The starting design is an 80-residue minibinder that lies against pyrrolidone-carboxylate peptidase from Dictyostelium, meeting a surface made mostly of loops. All structures and binding effects described here are computed, and none is measured.

Target: MNKKKIILSGFGTFCGVSDNPSSQLMNEIKTYINGIPNKDELRFEIIDINVIKVSGNGVKDYLNQIETNYLKTSKDDIPILIHFGVSSSETNNRLERYGWNMADFRCDDEDMWKPQNEPIDSNDSSDKYETTLPINDLVEKLSNSNYKVTPSIDPGRFVCNYLYFLSLRLSKFYNTKSLFVHIPLFGVIDKETQLNFIIDLLNSISK

Starting design: KIDPELLAFFEEKFKKAYKKLVKKFENGGEVTEEEIEKEIQEIVEKAIKELPEFKGKEEINKLKNRHFDFLLMFFQGEKF

Modelled complex:
Amino acid sequence: MNKKKIILSGFGTFCGVSDNPSSQLMNEIKTYINGIPNKDELRFEIIDINVIKVSGNGVKDYLNQIETNYLKTSKDDIPILIHFGVSSSETNNRLERYGWNMADFRCDDEDMWKPQNEPIDSNDSSDKYETTLPINDLVEKLSNSNYKVTPSIDPGRFVCNYLYFLSLRLSKFYNTKSLFVHIPLFGVIDKETQLNFIIDLLNSISK
Amino acid sequence: KIDPELLAFFEEKFKKAYKKLVKKFENGGEVTEEEIEKEIQEIVEKAIKELPEFKGKEEINKLKNRHFDFLLMFFQGEKF
Repeated sequence: MNKKKIILSGFGTFCGVSDNPSSQLMNEIKTYINGIPNKDELRFEIIDINVIKVSGNGVKDYLNQIETNYLKTSKDDIPILIHFGVSSSETNNRLERYGWNMADFRCDDEDMWKPQNEPIDSNDSSDKYETTLPINDLVEKLSNSNYKVTPSIDPGRFVCNYLYFLSLRLSKFYNTKSLFVHIPLFGVIDKETQLNFIIDLLNSISK
Repeated sequence: KIDPELLAFFEEKFKKAYKKLVKKFENGGEVTEEEIEKEIQEIVEKAIKELPEFKGKEEINKLKNRHFDFLLMFFQGEKF
């Protein structure tokens, strides 16, 4: 059975703070899947997991590695890219519809870079890219399984959006798809629930 | 460009301030800009006492501003 190939990412340490929920989920998801009773029935295979440096250069380096290692070398079985980030104000998981061609960093990134209201790519005429994954259907299915999940149109203008715009742009050149998921703090939705959410999300994408 | 000892001192104190503010926030409290400024200023004052060679240096102001910006961005619900 050919399983859908998935590549996952989260964001790592920022300003010395290393307890980012997205990186914790990335560190635990493979072990968690190995312990569930129906793992052989899953329609996906996670082929790479990355914790990205919180910077514009870290994002570009990551996507360059994905392109080189997986997208340029394959004609078939192109992986889907699923990215995770955090927002302290959210009470739901948020499936982001758009990555926007704008960087407006409110804080220096981990490379001390702070673009102010600048296009991510000034040579790209697109204001934004939209995911080709079926956001509304995914939200409906996952909500029916009692997950807290809603669509979003605004991924912010920091490193998460920087990644998402560039990740979505890869679909212009490769048969790949991308989705960015913003998650609340674990005090709002606990870690085990989020691990189960990831499994059900990936399985729903991989039909 | 940032002295490693100054950075380590700042990050150690910042982790404590961050954890305190996040706990308040998760318990339904509001974290205000004034509280953030107070926490960061206390770290700066401790840094000047413990590492007085950095008093008035650009490095300490840069760390102050960056950590203030991070907390403000975080508690205002910016996504990252």

Binder helix 1 touches target Gly16, Val17, Ser88 and Leu185. Helix 3 covers target Phe14, Cys15 and the stretch from Arg106 to Lys114, while the binder's tail pairs with the backbone of target Val86. Each round modifies the template, the best design so far, and substitutions carry forward only where stated.

## Round 1

The binder receives glutamine in place of Lys15, phenylalanine in place of Lys79 and valine in place of Phe80. On the target, the original residues touch Gly16, form salt bridges with Glu90 and Glu96, and contact Val86 and Phe158, respectively. Computed binding is essentially unchanged. Binder Phe79 adds packing against target Gly156 and Cys160, perhaps offsetting the lost salt bridges and Phe80 packing.

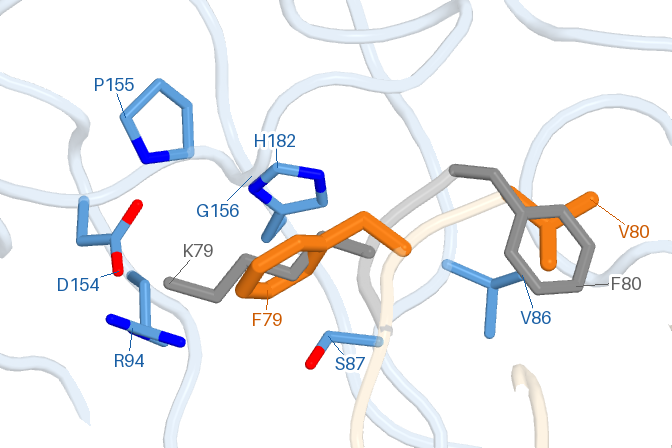
Phenylalanine replaces Lys79 and valine replaces Phe80 near target Val86, Pro155 and His182, with old side chains gray, new ones orange and target residues blue. The close-ups each come from a single predicted structure, whose polar contacts are dashed; the discussion ignores those that don't recur across predictions.

## Round 2

Tyrosine goes in place of both Leu72, which grazes target Arg106, and Phe74, which rests on target Ser88 and Leu185. The pair is computed to be unfavorable. Binder Tyr72 gains nothing and Tyr74 stops packing against target Ser88, suggesting a poorly accommodated hydroxyl.

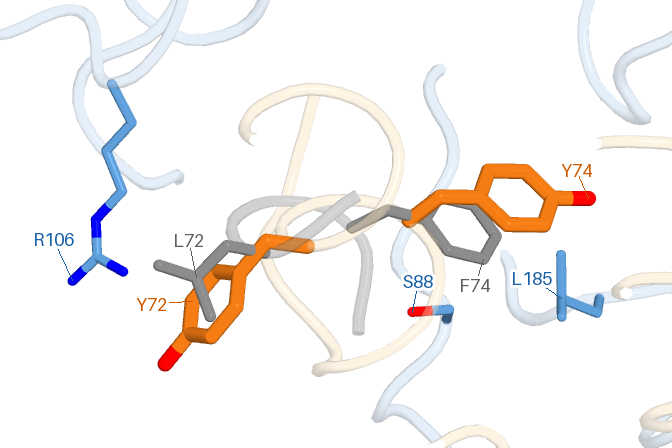
Tyrosines replace Leu72 and Phe74 near target Ser88, Arg106 and Leu185.

## Round 3

This round puts arginine in place of Lys62, which has no lasting contact, and glutamate in place of Gln76, which hydrogen-bonds to target Arg106. Computed binding goes up, and both enter the template. The arginine pairs with target Asp108 and reaches the Met112 backbone, while the glutamate pairs with target Arg106. Either salt bridge could explain the gain.

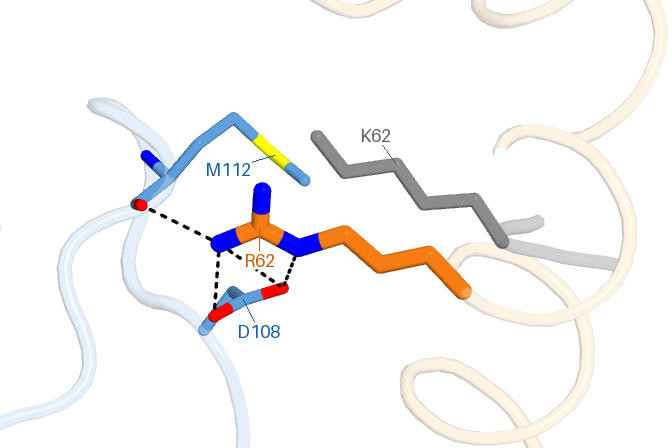
Arginine replaces Lys62 near target Asp108 and Met112.

## Round 4

Aspartate in place of Glu11 and tryptophan in place of binder Phe14 alter residues lying along target Cys15 to Val17. Computed binding goes down. Both retain their packing, and the tryptophan hydrogen-bonds to the target Cys15 backbone, so the local contacts do not explain the decline.

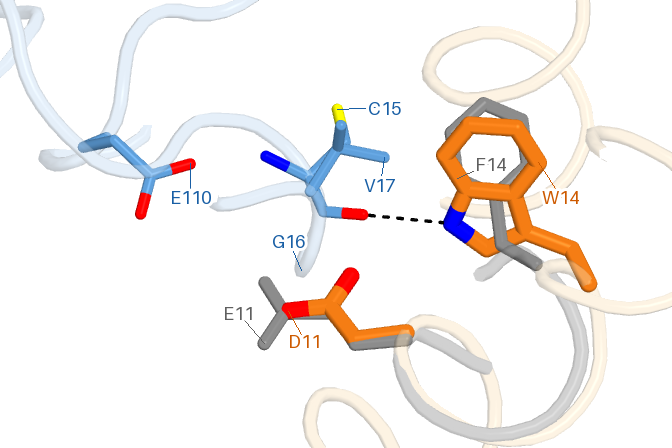
Aspartate replaces Glu11 and tryptophan replaces binder Phe14 near target Cys15, Gly16 and Val17.

## Round 5

The substitutions are asparagine in place of Glu11, histidine in place of Lys19 and glutamine in place of Arg66. Target Glu110 lies near the like-charged glutamate and pairs with the arginine, while the lysine has no stable partner. The set is computed to be favorable and is kept. Binder His19 hydrogen-bonds to target Asp19, and binder Gln66 preserves bonds to the backbone of target Asp108 and Asp109. The histidine contact and relief of charge repulsion may both contribute.

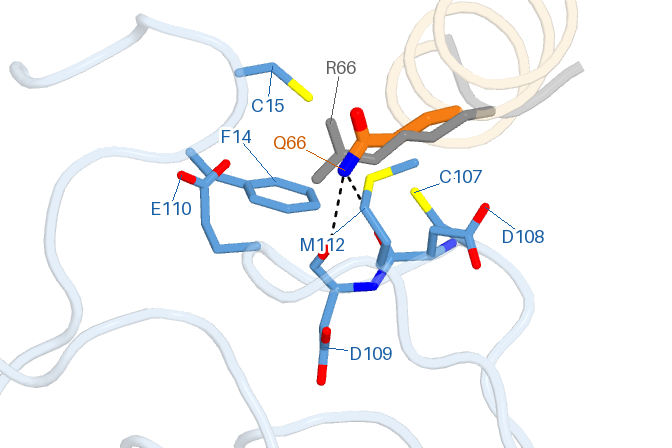
Glutamine replaces Arg66 near target Cys15, Asp108, Asp109 and Glu110.

## Round 6

Tryptophan goes in place of Phe25, aspartate in place of Glu26 and alanine in place of Gly77. The first two positions touch target Leu185, and the glycine backbone bonds to target Ser87 and Ser89. Computed binding goes down. The alanine packs against target Ser89, but these positions lose target Leu185 and Ser87, a plausible cause.

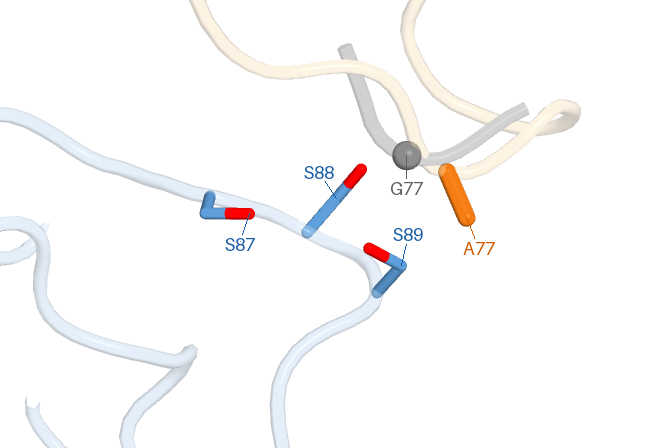
Alanine replaces Gly77 near target Ser87, Ser88 and Ser89.

## Round 7

The binder takes tyrosine in place of Phe14, methionine in place of Phe25 and glutamate in place of Asp69. Their target partners include Val17, Leu185 and Lys114, respectively. The combination is computed to be strongly unfavorable. The glutamate switches its salt bridge to target Arg106, and the methionine only brushes target Leu185. Although the tyrosine keeps its contacts, poorer packing elsewhere may be responsible.

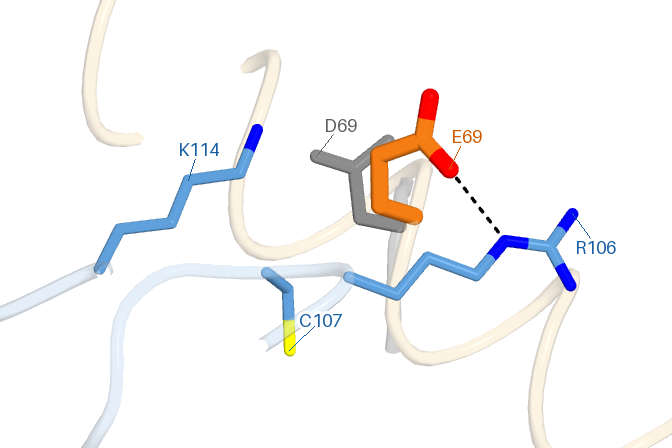
Glutamate replaces Asp69 near target Arg106, Cys107 and Lys114.

## Round 8

Next come threonine in place of Asn11, methionine in place of Phe74 and tyrosine in place of Phe80. The outgoing residues' contacts include target Cys15, Ser88 and Phe14, respectively. Computed binding goes down. The threonine loses target Cys15, the methionine lacks the backbone bond to target Ser88, and the tyrosine trades packing on target Phe14 for Val86. Any of these could matter.

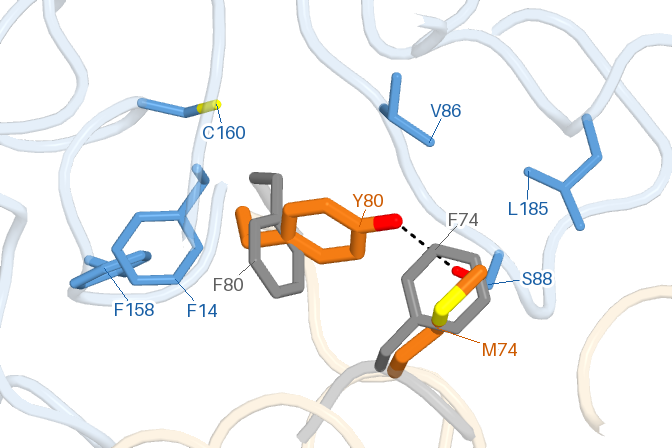
Methionine replaces Phe74 and tyrosine replaces Phe80 near target Phe14, Ser88 and Phe158.

## Round 9

Valine in place of Gln66 accompanies phenylalanine in place of Met73 and leucine in place of Phe80. The glutamine bonds to the backbone of target Asp108 and Asp109, and the other two touch target Phe158. This set is computed to be unfavorable. Binder positions 73 and 80 keep their packing partners, so a likely cost is valine's inability to form side-chain hydrogen bonds.

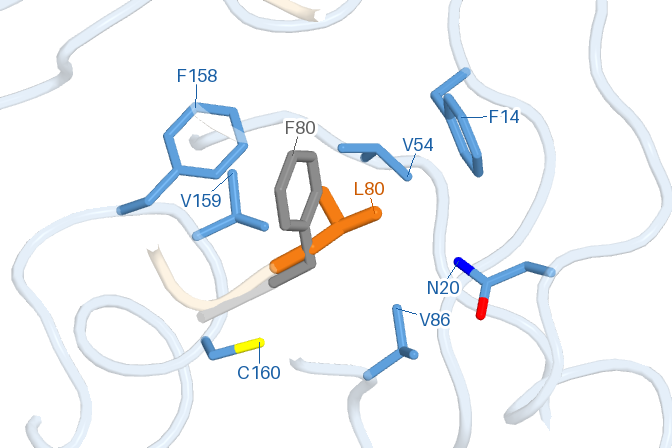
Leucine replaces Phe80 near target Phe14, Val86 and Phe158.

## Round 10

This round uses phenylalanine in place of Tyr18, leucine in place of Glu76 and valine in place of Phe80. Their respective target contacts include Val17, Arg106 and Phe14. Computed binding goes down. The new phenylalanine retains target Val17, but the leucine loses contact and the valine's backbone pairing shifts to target Cys160. The missing salt bridge and rearranged tail probably contribute.

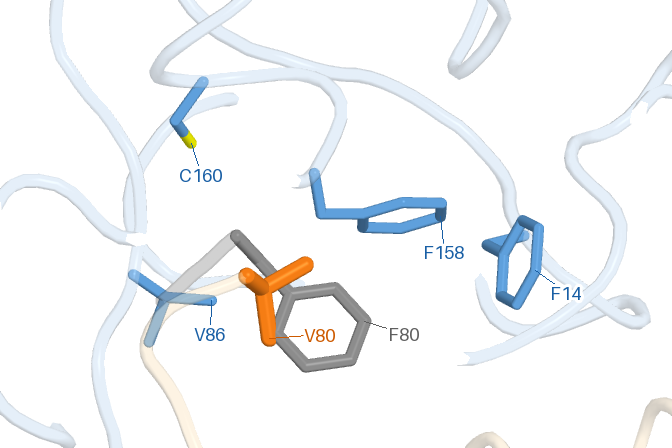
Valine replaces Phe80 near target Phe14, Val86, Phe158 and Cys160.

## Round 11

The binder receives asparagine in place of Phe14, alanine in place of Lys15 and alanine in place of Met73. The ring covers target Cys15 and Val17, the lysine skims that loop, and the methionine touches target Arg106, Cys107 and Phe158. Computed binding goes up, and all three carry forward. The asparagine hydrogen-bonds to the target Cys15 backbone, binder Ala73 retains target Arg106, and binder Phe70 gains target Val17. Smaller side chains may let their neighbors settle closer.

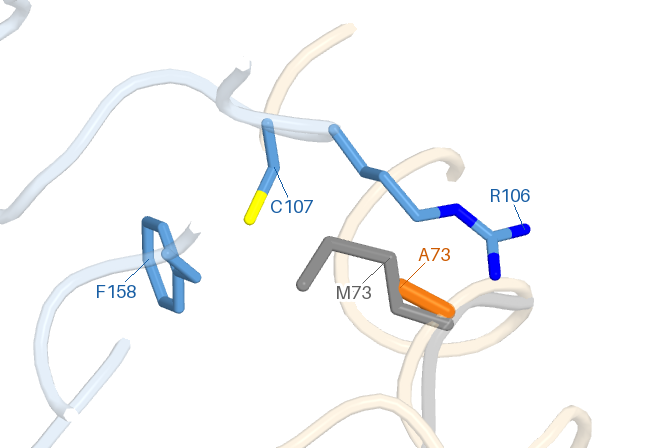
Alanine replaces Met73 near target Arg106, Cys107 and Phe158.

## Round 12

Serine goes in place of Lys1, histidine in place of Phe25 and leucine in place of Glu26. The lysine has no regular contact, and the others touch target Leu185. Computed binding stays about level. The histidine bonds to the target Ser88 backbone, while the leucine packs against target Gly187 instead of bonding to it, possibly an even exchange.

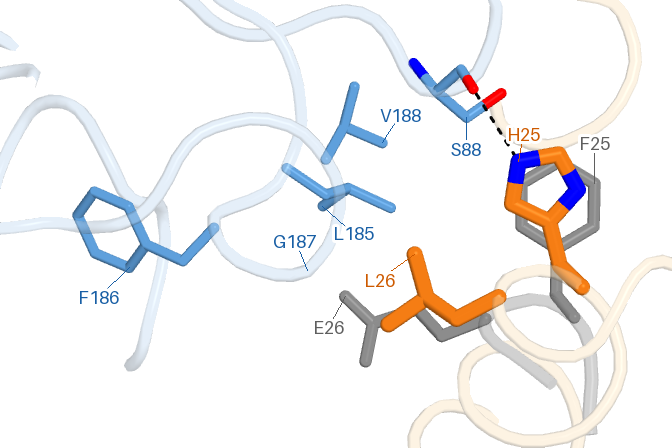
Histidine replaces Phe25 and leucine replaces Glu26 near target Ser88, Leu185 and Gly187.

## Round 13

The tail takes phenylalanine in place of Glu78, which lies against target Arg106 and Phe158, and threonine in place of Phe80, which contacts target Phe14 and Phe158. Computed binding goes down sharply. New backbone bonds form with target Ser88, Val159 and Cys160, but apparently cannot compensate for losing the terminal ring, the negative charge, or both.

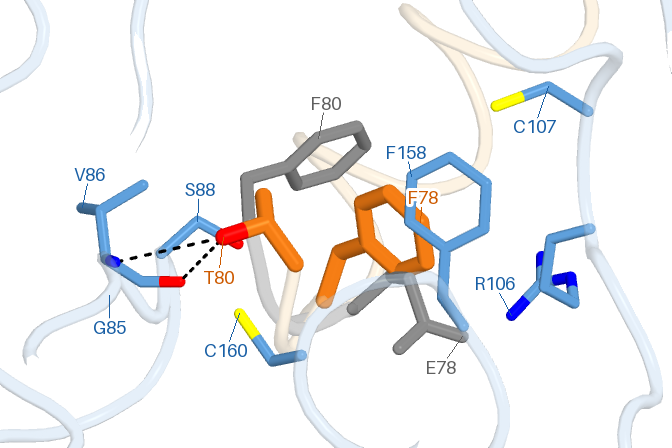
Phenylalanine replaces Glu78 and threonine replaces Phe80 near target Val86, Arg106 and Phe158.

## Round 14

Helix 3 receives lysine in place of Arg62, glutamate in place of Asp69 and histidine in place of Phe70. The charged residues pair with target Asp108 and Lys114, and the ring covers target Phe14, Cys15 and Val17. The result is computed to be unfavorable. The glutamate keeps its salt bridge, but the lysine forms none, and the histidine shifts toward target Asp108. Lost charge pairing and hydrophobic coverage are plausible causes.

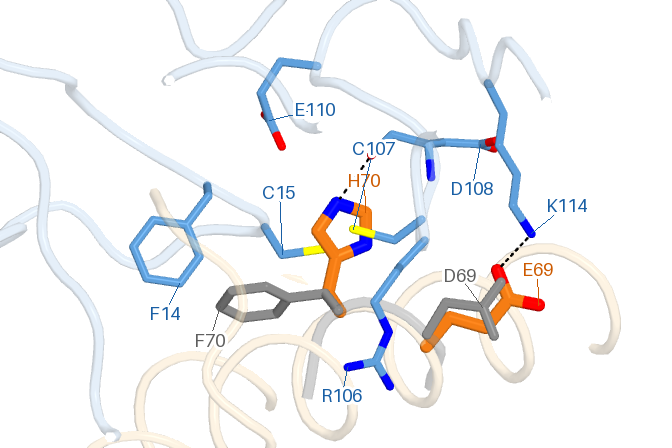
Glutamate replaces Asp69 and histidine replaces Phe70 near target Phe14, Asp108 and Lys114.

## Round 15

Histidine in place of Phe25 joins alanine in place of Asn27 and aspartate in place of Glu78. The ring touches target Ser88 and Leu185, the asparagine has no lasting partner, and the glutamate meets target Arg106 and Phe158. Computed binding hardly moves. The histidine bonds to target Ser88 and the aspartate forms a salt bridge with target Arg106, perhaps balancing reduced packing.

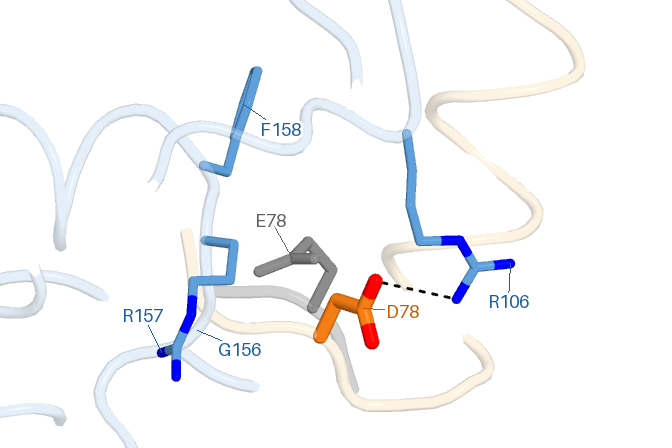
Aspartate replaces Glu78 near target Arg106 and Phe158.

## Round 16

The substitutions are leucine in place of Asn14, aspartate in place of Glu26 and lysine in place of Glu78. The first two positions bond to the backbone of target Cys15 and Gly187, and the third adjoins target Arg106. Together they are computed to be highly unfavorable. Those hydrogen bonds vanish, and the lysine likely repels target Arg106, which also loses its salt bridge to binder Glu76.

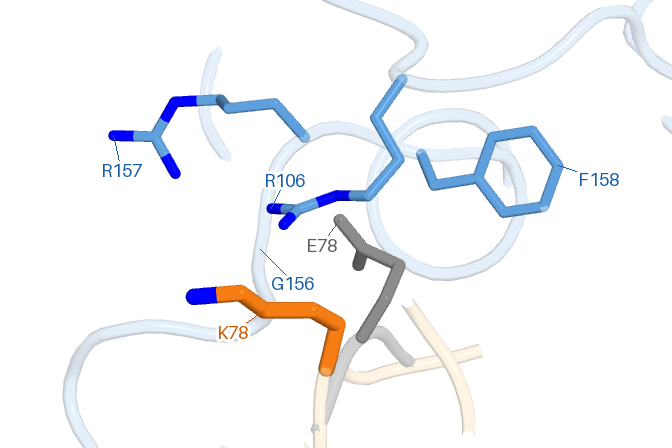
Lysine replaces Glu78 near target Arg106 and Phe158.

## Round 17

Aspartate goes in place of His19, serine in place of Lys79 and glycine in place of Phe80. Their target partners include Asp19, Pro155 and Phe158, respectively. Computed binding goes down steeply. The serine bonds to target Arg94, but the glycine offers only backbone pairing and the aspartate loses target Asp19. Reduced tail packing and charge repulsion may both be involved.

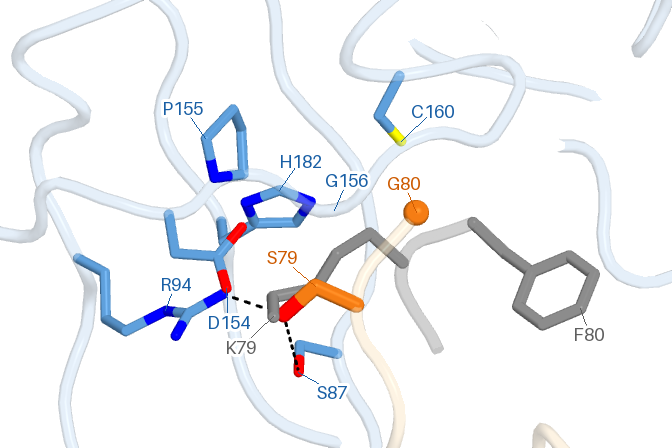
Serine replaces Lys79 and glycine replaces Phe80 near target Arg94, Cys160 and His182.

## The resulting design

The round 11 template is the best overall, with far better computed binding than the start and a confidently predicted interface. It carries Asn11, Asn14, Ala15, His19, Arg62, Gln66, Ala73 and Glu76.

Final design: KIDPELLAFFNEKNAKAYHKLVKKFENGGEVTEEEIEKEIQEIVEKAIKELPEFKGKEEINRLKNQHFDFLLAFFEGEKF

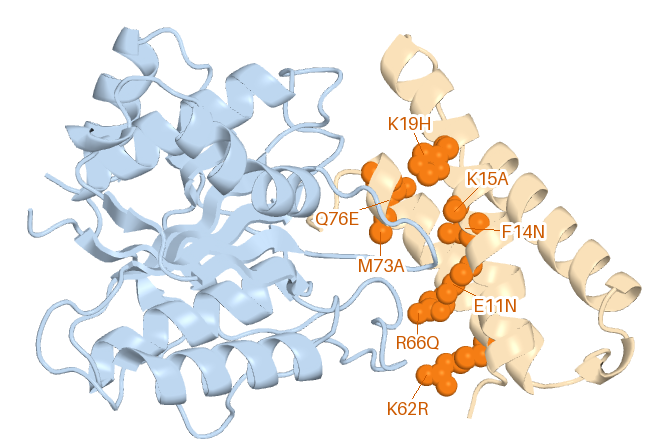
The final complex shows the target in pale blue, the binder in pale orange and side chains that differ from the start as orange spheres.

Because substitutions come in groups, preferences at individual positions are inferences. The predictions favor matched charges along helix 3, with binder Arg62, Asp69 and Glu76 facing target Asp108, Lys114 and Arg106. They also favor polar side chains that reach the target's loop backbone, as binder Asn14 and Gln66 do, along with histidine opposite target Asp19 and a small residue at binder position 73.

Binder Phe70, Phe74 and Phe80 supply hydrophobic packing against target Phe14, Leu185 and Phe158, while binder positions 25 and 79 tolerate some variation. The predictions favor keeping an acidic residue at binder position 78, and they argue against shortening Glu26 to aspartate, lengthening Asp69, making positions 66 or 76 nonpolar, or reducing the terminal phenylalanine to threonine or glycine.